# Side-chain changes in an antibody against a Streptomyces STAS domain protein

The starting design is an antibody Fv directed at a STAS domain-containing protein from Streptomyces. All structures and binding effects here are computed predictions, not experimental results.

Target: MRFFRLRRSSWTGVRSAPTHRVVRLRGTLDARNAEATGRRLVRLIKAGPGALEVDLAGVEYLSPDGCETLFMALRAARAHGTKLIVTDANTRARAVMHQIGFSRALSAQTTDDR

Starting design: VH: QVQLQESGPGLVKPSETLSLTCTVSGFSVSDYNLHWVRQAPGKGLEWLGVITDDGDTNYNTPFTSRLTISVDTSKNQFSLKLSSVTAADTAVYYCARSSLLSLAHWGQGTLVTVSS VL: EIVLTQSPDFQSVTPKEKVTITCRASQSVFFVLHWYQQKPDQSPKLLIKHANRLLSGIPSRFSGSGSGTDFTLTINSLEAEDAATYYCQQSATIPETFGQGTKLEIK

Predicted structure:
Amino acid sequence: MRFFRLRRSSWTGVRSAPTHRVVRLRGTLDARNAEATGRRLVRLIKAGPGALEVDLAGVEYLSPDGCETLFMALRAARAHGTKLIVTDANTRARAVMHQIGFSRALSAQTTDDR
Amino acid sequence: QVQLQESGPGLVKPSETLSLTCTVSGFSVSDYNLHWVRQAPGKGLEWLGVITDDGDTNYNTPFTSRLTISVDTSKNQFSLKLSSVTAADTAVYYCARSSLLSLAHWGQGTLVTVSS
Amino acid sequence: EIVLTQSPDFQSVTPKEKVTITCRASQSVFFVLHWYQQKPDQSPKLLIKHANRLLSGIPSRFSGSGSGTDFTLTINSLEAEDAATYYCQQSATIPETFGQGTKLEIK
Repeated sequence: MRFFRLRRSSWTGVRSAPTHRVVRLRGTLDARNAEATGRRLVRLIKAGPGALEVDLAGVEYLSPDGCETLFMALRAARAHGTKLIVTDANTRARAVMHQIGFSRALSAQTTDDR
Repeated sequence: QVQLQESGPGLVKPSETLSLTCTVSGFSVSDYNLHWVRQAPGKGLEWLGVITDDGDTNYNTPFTSRLTISVDTSKNQFSLKLSSVTAADTAVYYCARSSLLSLAHWGQGTLVTVSS
Repeated sequence: EIVLTQSPDFQSVTPKEKVTITCRASQSVFFVLHWYQQKPDQSPKLLIKHANRLLSGIPSRFSGSGSGTDFTLTINSLEAEDAATYYCQQSATIPETFGQGTKLEIK
């Protein structure tokens, strides 16, 4: 085992603060691309940022399957101590996120950035 | 057509290693998270573990010291090894593929009996 | 570990009746709860994903509801082929867990 610990979000004397990573999604997020998108978000979280922001400003359509993709990221974020942030969803996307309970799940995420 | 099929010995002696292979078709093992689930005769479903598309594993707590899940991308297969088996490990073993955190595709199951 | 407790364990039912099966989680799983049907000597079959999303090819008499800790599977007009064991499963948190099962039999 190398001498960074088994990769927490904390610094170990090499860097000061965890990073804030932003990923911008575009177009349609639905069943056709949900699994691959979820895997990509999970890999970004495994790289160990303090926060991952998923920017939905460019997402015209978010299906329920697309929103389940965001929950793949949330599960990984909880396991790795990353704060998951979702921003700039349009009105339709926010309605889907609310209807399926993702907004509540995101609010329940531990926010230990004080 | 997405298909999963378990194979391996149906009888394993106590203290030995149970070894199963899941052969898949219709998808690549490198593109999905892949699970093992078992069911003792007359009992409920028990989640054993998962191997993710990048090779990481997570095992159910009772199995962390005995279970190994691995993938062979060249053969499009993934496998289960369970060491130091006892009669309590007698079960039908299922391989499954998750899609968006649910188990939409299952193999047919294979019964493994642990007996002298 | 999240424990899922189903109720009832067993129910003998008459065709055409409405059947309700509950699943209670020991802590919130949000909407990440799935329902499976298993007939004798068969693999489990996913019916409903993420609490309320019916899979393609599943009859519309099946529905799911709930979020957080309390979930319900409903069969609005039971048919003879619905005799099976039903499991809830959560994948919000590792390890993933199943409920103990609910067996439905025809009277």

Numbering runs sequentially along each chain. The Fv sits on a largely helical surface. Heavy-chain Leu100 and Leu101 of CDR-H3 rest against a stretch that includes target Ala34, Glu68, Phe71 and Met72. Heavy-chain aspartates pair with target Arg39, Arg43 and Lys46, while light-chain Lys49 and Arg53 meet target Asp65 and Glu68. Light-chain Glu96 pairs with target Arg75. Each design is compared with the parent sequence, the best one so far.

1. Light-chain R53Y+S91K is expected to hurt greatly, and the parent sequence stays. Tyr53 still touches target Pro64 but lacks the arginine's salt bridges to Asp65 and Glu68, and light-chain Lys49 also loses its bridge to Glu68. Lys91 keeps the serine's backbone hydrogen bond to target Arg75. Lost charge pairing is a likely cause, though the changes are not separated.

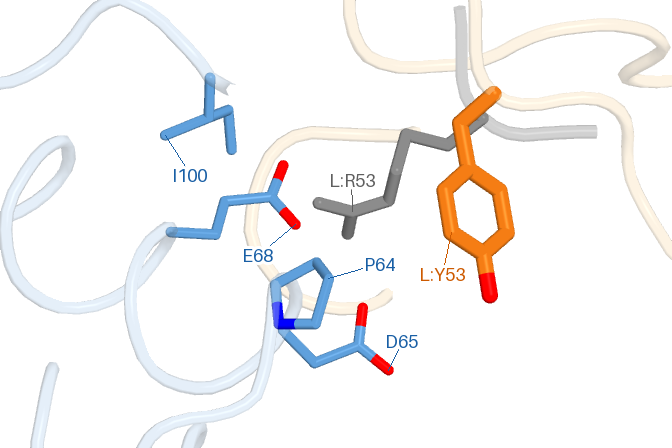
Light-chain R53Y near target Pro64, Asp65 and Glu68, with the old side chain gray, the new one orange and target residues blue. The close-ups each come from a single predicted structure, whose polar contacts are dashed; the text follows the consensus of the predictions, so the two can differ.

2. With heavy-chain L100Y, the modelled interaction gets much weaker, so leucine remains. Tyrosine keeps the contacts with target Ala34, Asp65 and Glu68 and also lies against Glu35 and Thr69, but the backbone hydrogen bond to Glu35 disappears. The larger ring may push the loop out of position.

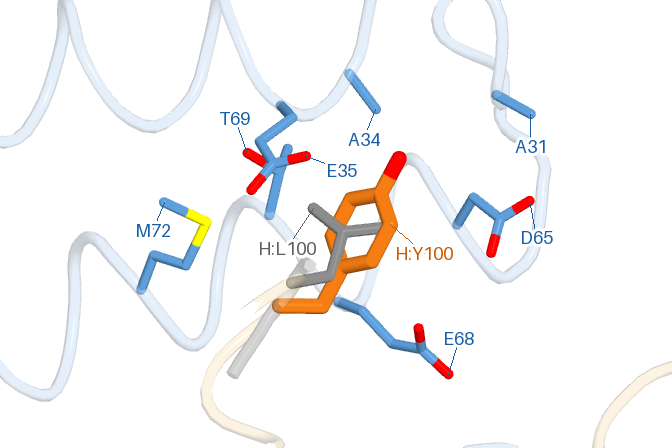
Heavy-chain L100Y among target Ala34, Glu35, Asp65, Glu68 and Thr69.

3. Heavy-chain D31I + light-chain K49R is expected to hurt and is dropped. Ile31 preserves the hydrogen bond to target Arg39, which uses the antibody's backbone. Arg49 pairs only with target Asp65, whereas lysine also reaches Glu68, suggesting that geometry matters here alongside charge.

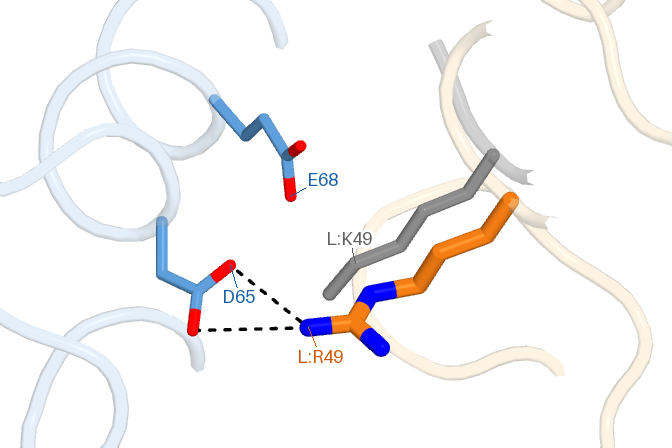
Light-chain K49R beside target Asp65 and Glu68.

4. Light-chain A92D+E96Y greatly weakens the modelled interaction and is set aside. In the parent sequence, Ala92 only grazes target Arg75 and Arg78, while Glu96 forms a salt bridge with Arg75. Neutral tyrosine cannot replace that bridge, but this design has no reliable pose to confirm the explanation.

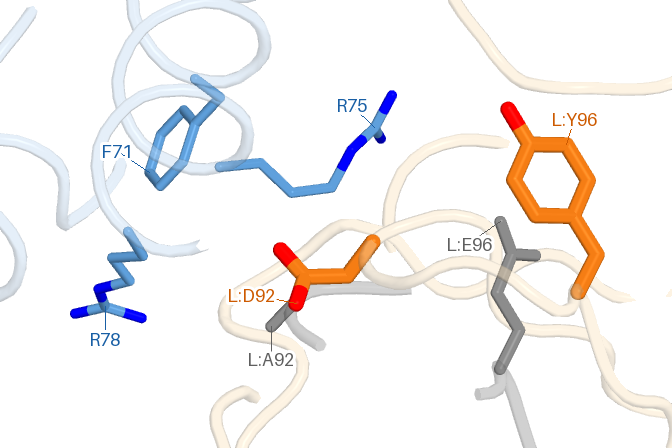
Light-chain A92D+E96Y near target Phe71, Arg75 and Arg78.

5. Light-chain F30Y+V32S leaves the modelled interaction about the same, and the parent sequence stands. Tyr30 trades contact with target Phe71 for contact and a hydrogen bond with Arg78, keeping Ala105 and Ala108. Ser32 gives up most of the valine's contact with Phe71, and light-chain His50 loses its hydrogen bond to target Glu68. Gains and losses may cancel.

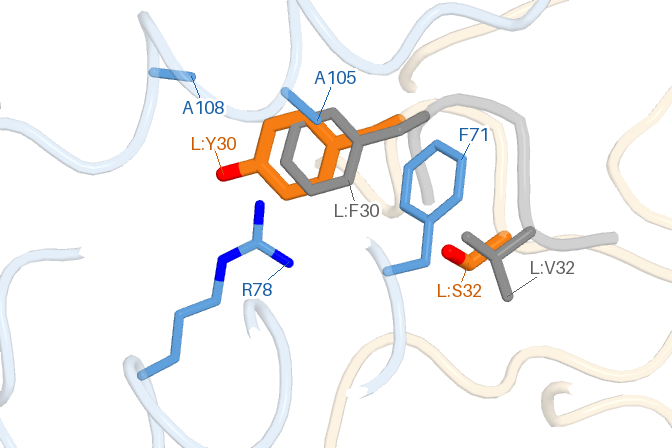
Light-chain F30Y+V32S with target Phe71, Arg78, Ala105 and Ala108.

6. Heavy-chain T52Y is expected to help, and this design becomes the parent sequence. Threonine only brushes target Lys46, and tyrosine makes similarly faint contact with Lys46 and Arg75. These contacts do not explain the gain.

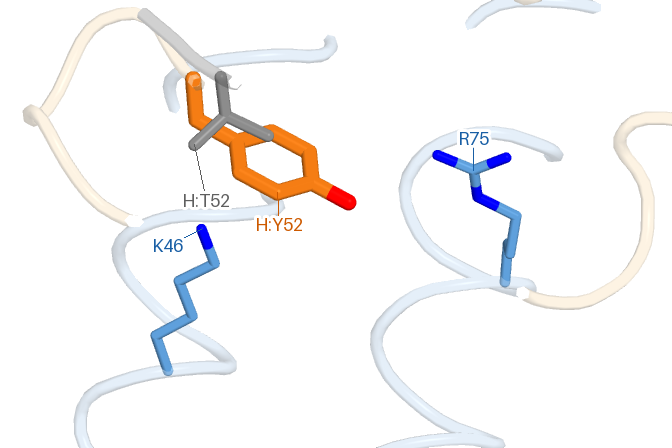
Heavy-chain T52Y near target Lys46 and Arg75.

7. After heavy-chain L100P, the modelled interaction is far weaker, and the change is discarded. Leucine touches target Ala34, Asp65 and Thr69 and hydrogen-bonds to Glu35 through its backbone, whereas proline rests only on Glu68. Its constrained ring and missing amide hydrogen plausibly account for the loss.

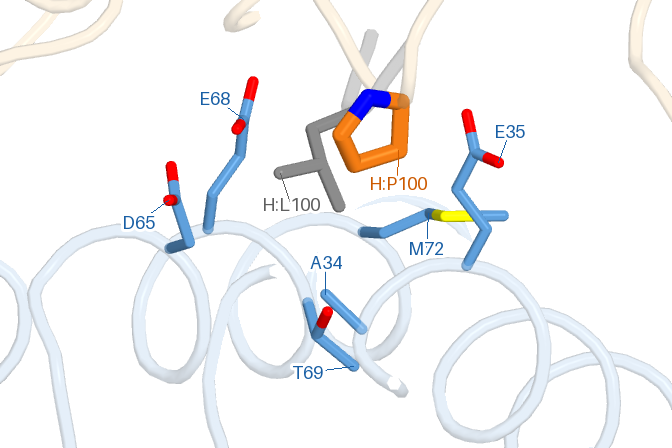
Heavy-chain L100P among target Ala34, Glu35, Asp65 and Glu68.

8. Heavy-chain L100I + light-chain E96R is expected to hurt severely and is not kept. No dependable pose emerges. Isoleucine branches closer to the backbone, which may disturb the fit beside target Ala34 and Glu35, and Arg96 would confront target Arg75 with a like charge in place of a salt bridge.

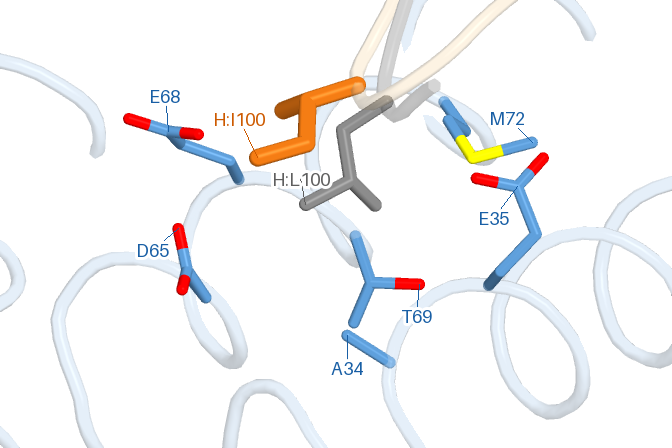
Heavy-chain L100I, laid onto the parent sequence's pose, near target Ala34, Glu35 and Asp65.

9. For heavy-chain L100R + light-chain F31M, the modelled interaction gets much weaker, leaving the parent sequence in place. Arginine puts a long, charged side chain where leucine fits, and methionine removes a ring that touches target Phe71, Ile100, Gly101 and Phe102. The new contacts are uncertain, and either change could be responsible.

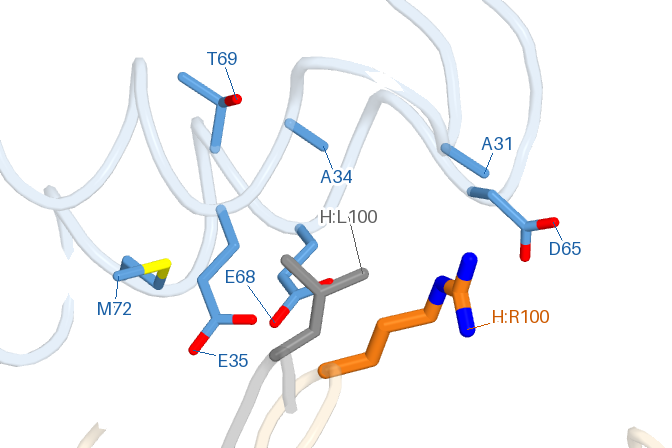
Heavy-chain L100R with target Ala34, Glu35, Asp65 and Glu68.

10. Heavy-chain D56R + light-chain V32L is expected to hurt greatly and is dropped. The antibody cannot be placed reliably. Reversing the charge at position 56 probably turns a salt bridge with target Lys46 into repulsion, while leucine may crowd target Phe71 where valine fits.

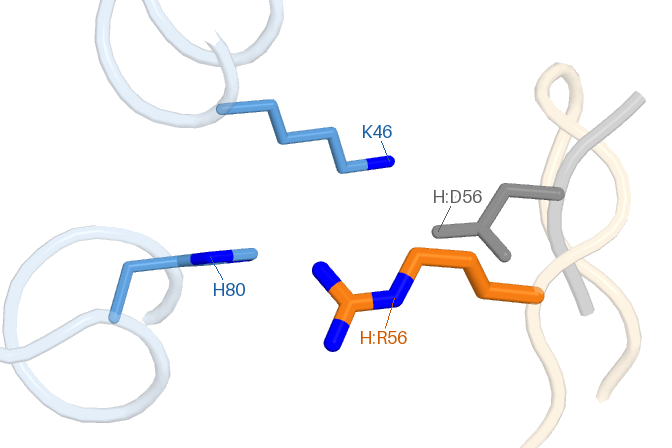
Heavy-chain D56R beside target Lys46 and His80.

11. Heavy-chain D31Q+L100Y makes the modelled interaction far weaker and is not carried forward. With the pose unresolved, the fate of the backbone hydrogen bonds to target Arg39 and Glu35 is unknown. Tyr100 is the likelier cause, given its effect alone in design 2.

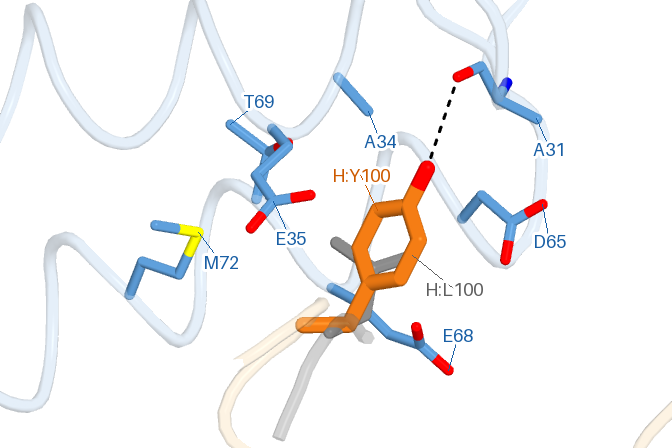
Heavy-chain L100Y near target Ala34, Glu35, Thr69 and Met72.

12. With heavy-chain Y52I + light-chain P95L, the modelled interaction gets stronger, giving a new parent sequence. Ile52 just skims target Lys46 and loses the tyrosine's faint contact with Arg75. Neither residue at position 95 touches the target steadily. Nearby, however, light-chain Thr93 gains a backbone hydrogen bond to target Arg75, and light-chain Ile94 reaches target Ala79. Removing proline may let CDR-L3 settle closer, although neither change is tested alone.

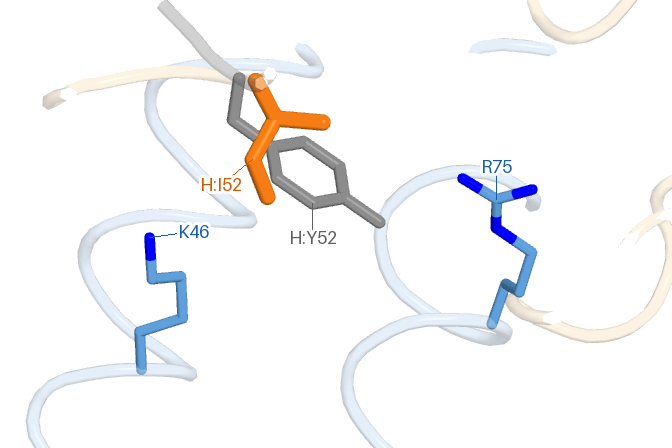
Heavy-chain Y52I near target Lys46 and Arg75.

13. Heavy-chain D56Y + light-chain F31Q is expected to help, and both changes enter the parent sequence. Tyr56 gives up the salt bridge to target Lys46, instead lying against Lys46 and His80 and hydrogen-bonding to the histidine. Gln31 exchanges the phenylalanine's broad contact for a hydrogen bond to the backbone of target Ile100, which it still touches. Heavy-chain Tyr32 gains a backbone hydrogen bond to target Arg39, and heavy-chain Leu100 adds contact with target Glu35 and Met72. Together these gains seem to outweigh the losses, which include the bridge from heavy-chain Asp54 to target Lys46.

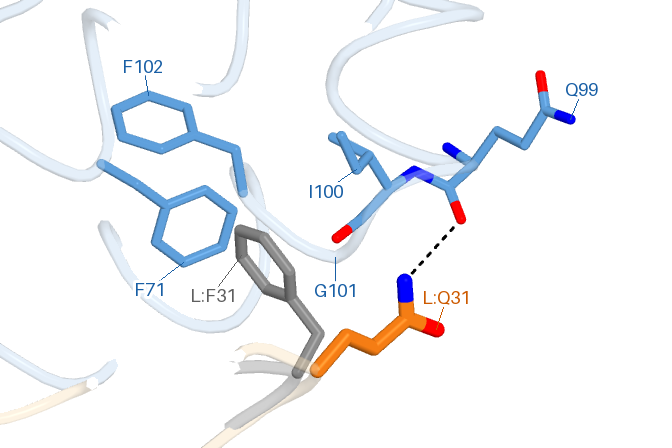
Light-chain F31Q with target Phe71, Ile100, Gly101 and Phe102.

14. Heavy-chain D31N+S98R sharply weakens the modelled interaction and is set aside. Asn31 retains the backbone hydrogen bond to target Arg39. Ser98 scarcely reaches target Glu35, but Arg98 lies close to target Arg75, where repulsion is likely. Hydrogen bonds from heavy-chain Tyr32 and Asn33 to target Arg39, and from heavy-chain Tyr56 to target His80, also vanish. The restored bridge from heavy-chain Asp54 apparently cannot compensate.

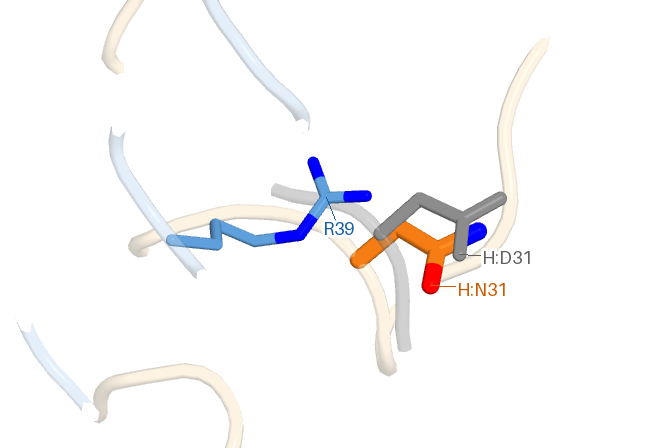
Heavy-chain D31N beside target Arg39.

15. Heavy-chain L100F + light-chain F30I is expected to hurt badly, so the parent sequence holds. The pose is too uncertain to read. Phenylalanine may be too bulky for the leucine's site between target Glu35 and Glu68, while isoleucine may cover target Arg78, Ala105 and Ala108 less well than Phe30 does.

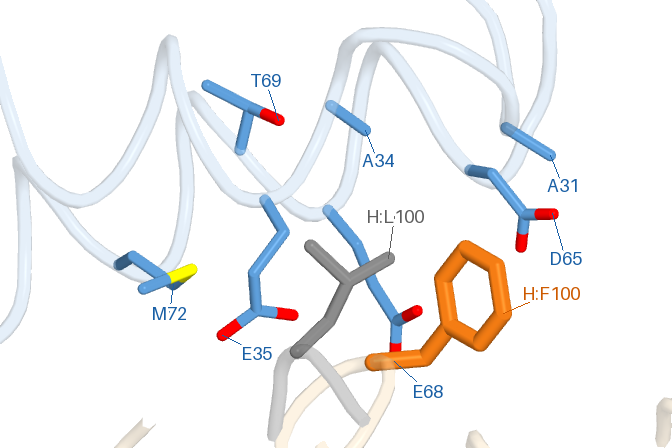
Heavy-chain L100F, laid onto the parent sequence's pose, among target Ala34, Glu35, Glu68 and Met72.

16. Under heavy-chain L100V+L101Y, the modelled interaction gets much weaker, and both leucines stay. No trustworthy pose results. Valine may be too short to span target Ala34 and Met72, and tyrosine may fit poorly where Leu101 meets the hydrophobic target residues Phe71 and Met72.

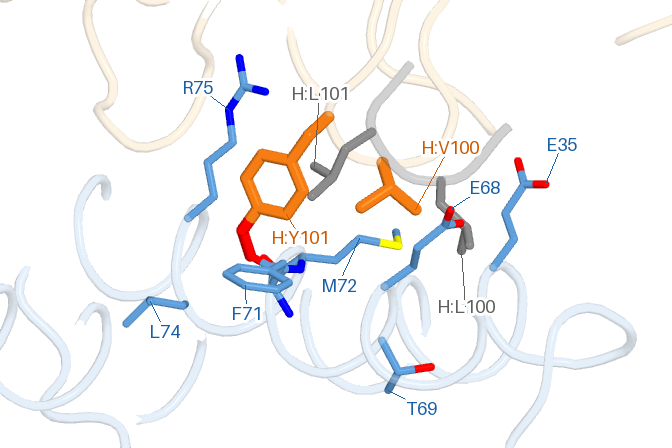
Heavy-chain L100V+L101Y with target Glu35, Glu68, Phe71, Met72 and Arg75.

The best overall is design 13, whose modelled interaction is far stronger than that of the start and whose interface is predicted with confidence. Relative to the start, it carries heavy-chain T52I+D56Y and light-chain F31Q+P95L.

Final design: VH: QVQLQESGPGLVKPSETLSLTCTVSGFSVSDYNLHWVRQAPGKGLEWLGVIIDDGYTNYNTPFTSRLTISVDTSKNQFSLKLSSVTAADTAVYYCARSSLLSLAHWGQGTLVTVSS VL: EIVLTQSPDFQSVTPKEKVTITCRASQSVFQVLHWYQQKPDQSPKLLIKHANRLLSGIPSRFSGSGSGTDFTLTINSLEAEDAATYYCQQSATILETFGQGTKLEIK

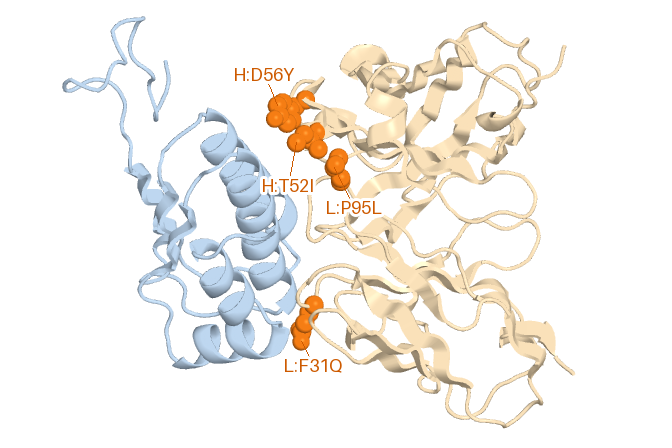
The whole final complex, with the target pale blue, the antibody pale orange and side chains that differ from the start as orange spheres.

The predictions favor a binder with leucine at heavy-chain 100, fitted against target Ala34, Asp65, Glu68 and Met72 and holding its backbone hydrogen bond to Glu35. Beside it, heavy-chain Leu101 and light-chain Val32 give target Phe71 aliphatic cover. Complementary charges surround this core: light-chain Lys49 and Arg53 for target Asp65 and Glu68, light-chain Glu96 for target Arg75, and heavy-chain Asp53 for target Arg39.

At the edges, the predictions favor heavy-chain Tyr56 together with light-chain Gln31, both combining close contact with a hydrogen bond, and heavy-chain Ile52 together with light-chain Leu95. An aromatic ring appears to suit light-chain 30. They disfavor removing the partners of target Asp65 and Glu68, placing positive charge near target Lys46 or Arg75, and replacing heavy-chain Leu100. Of these cautions, only tyrosine and proline at heavy-chain 100 rest on single changes; the others are inferred from pairs.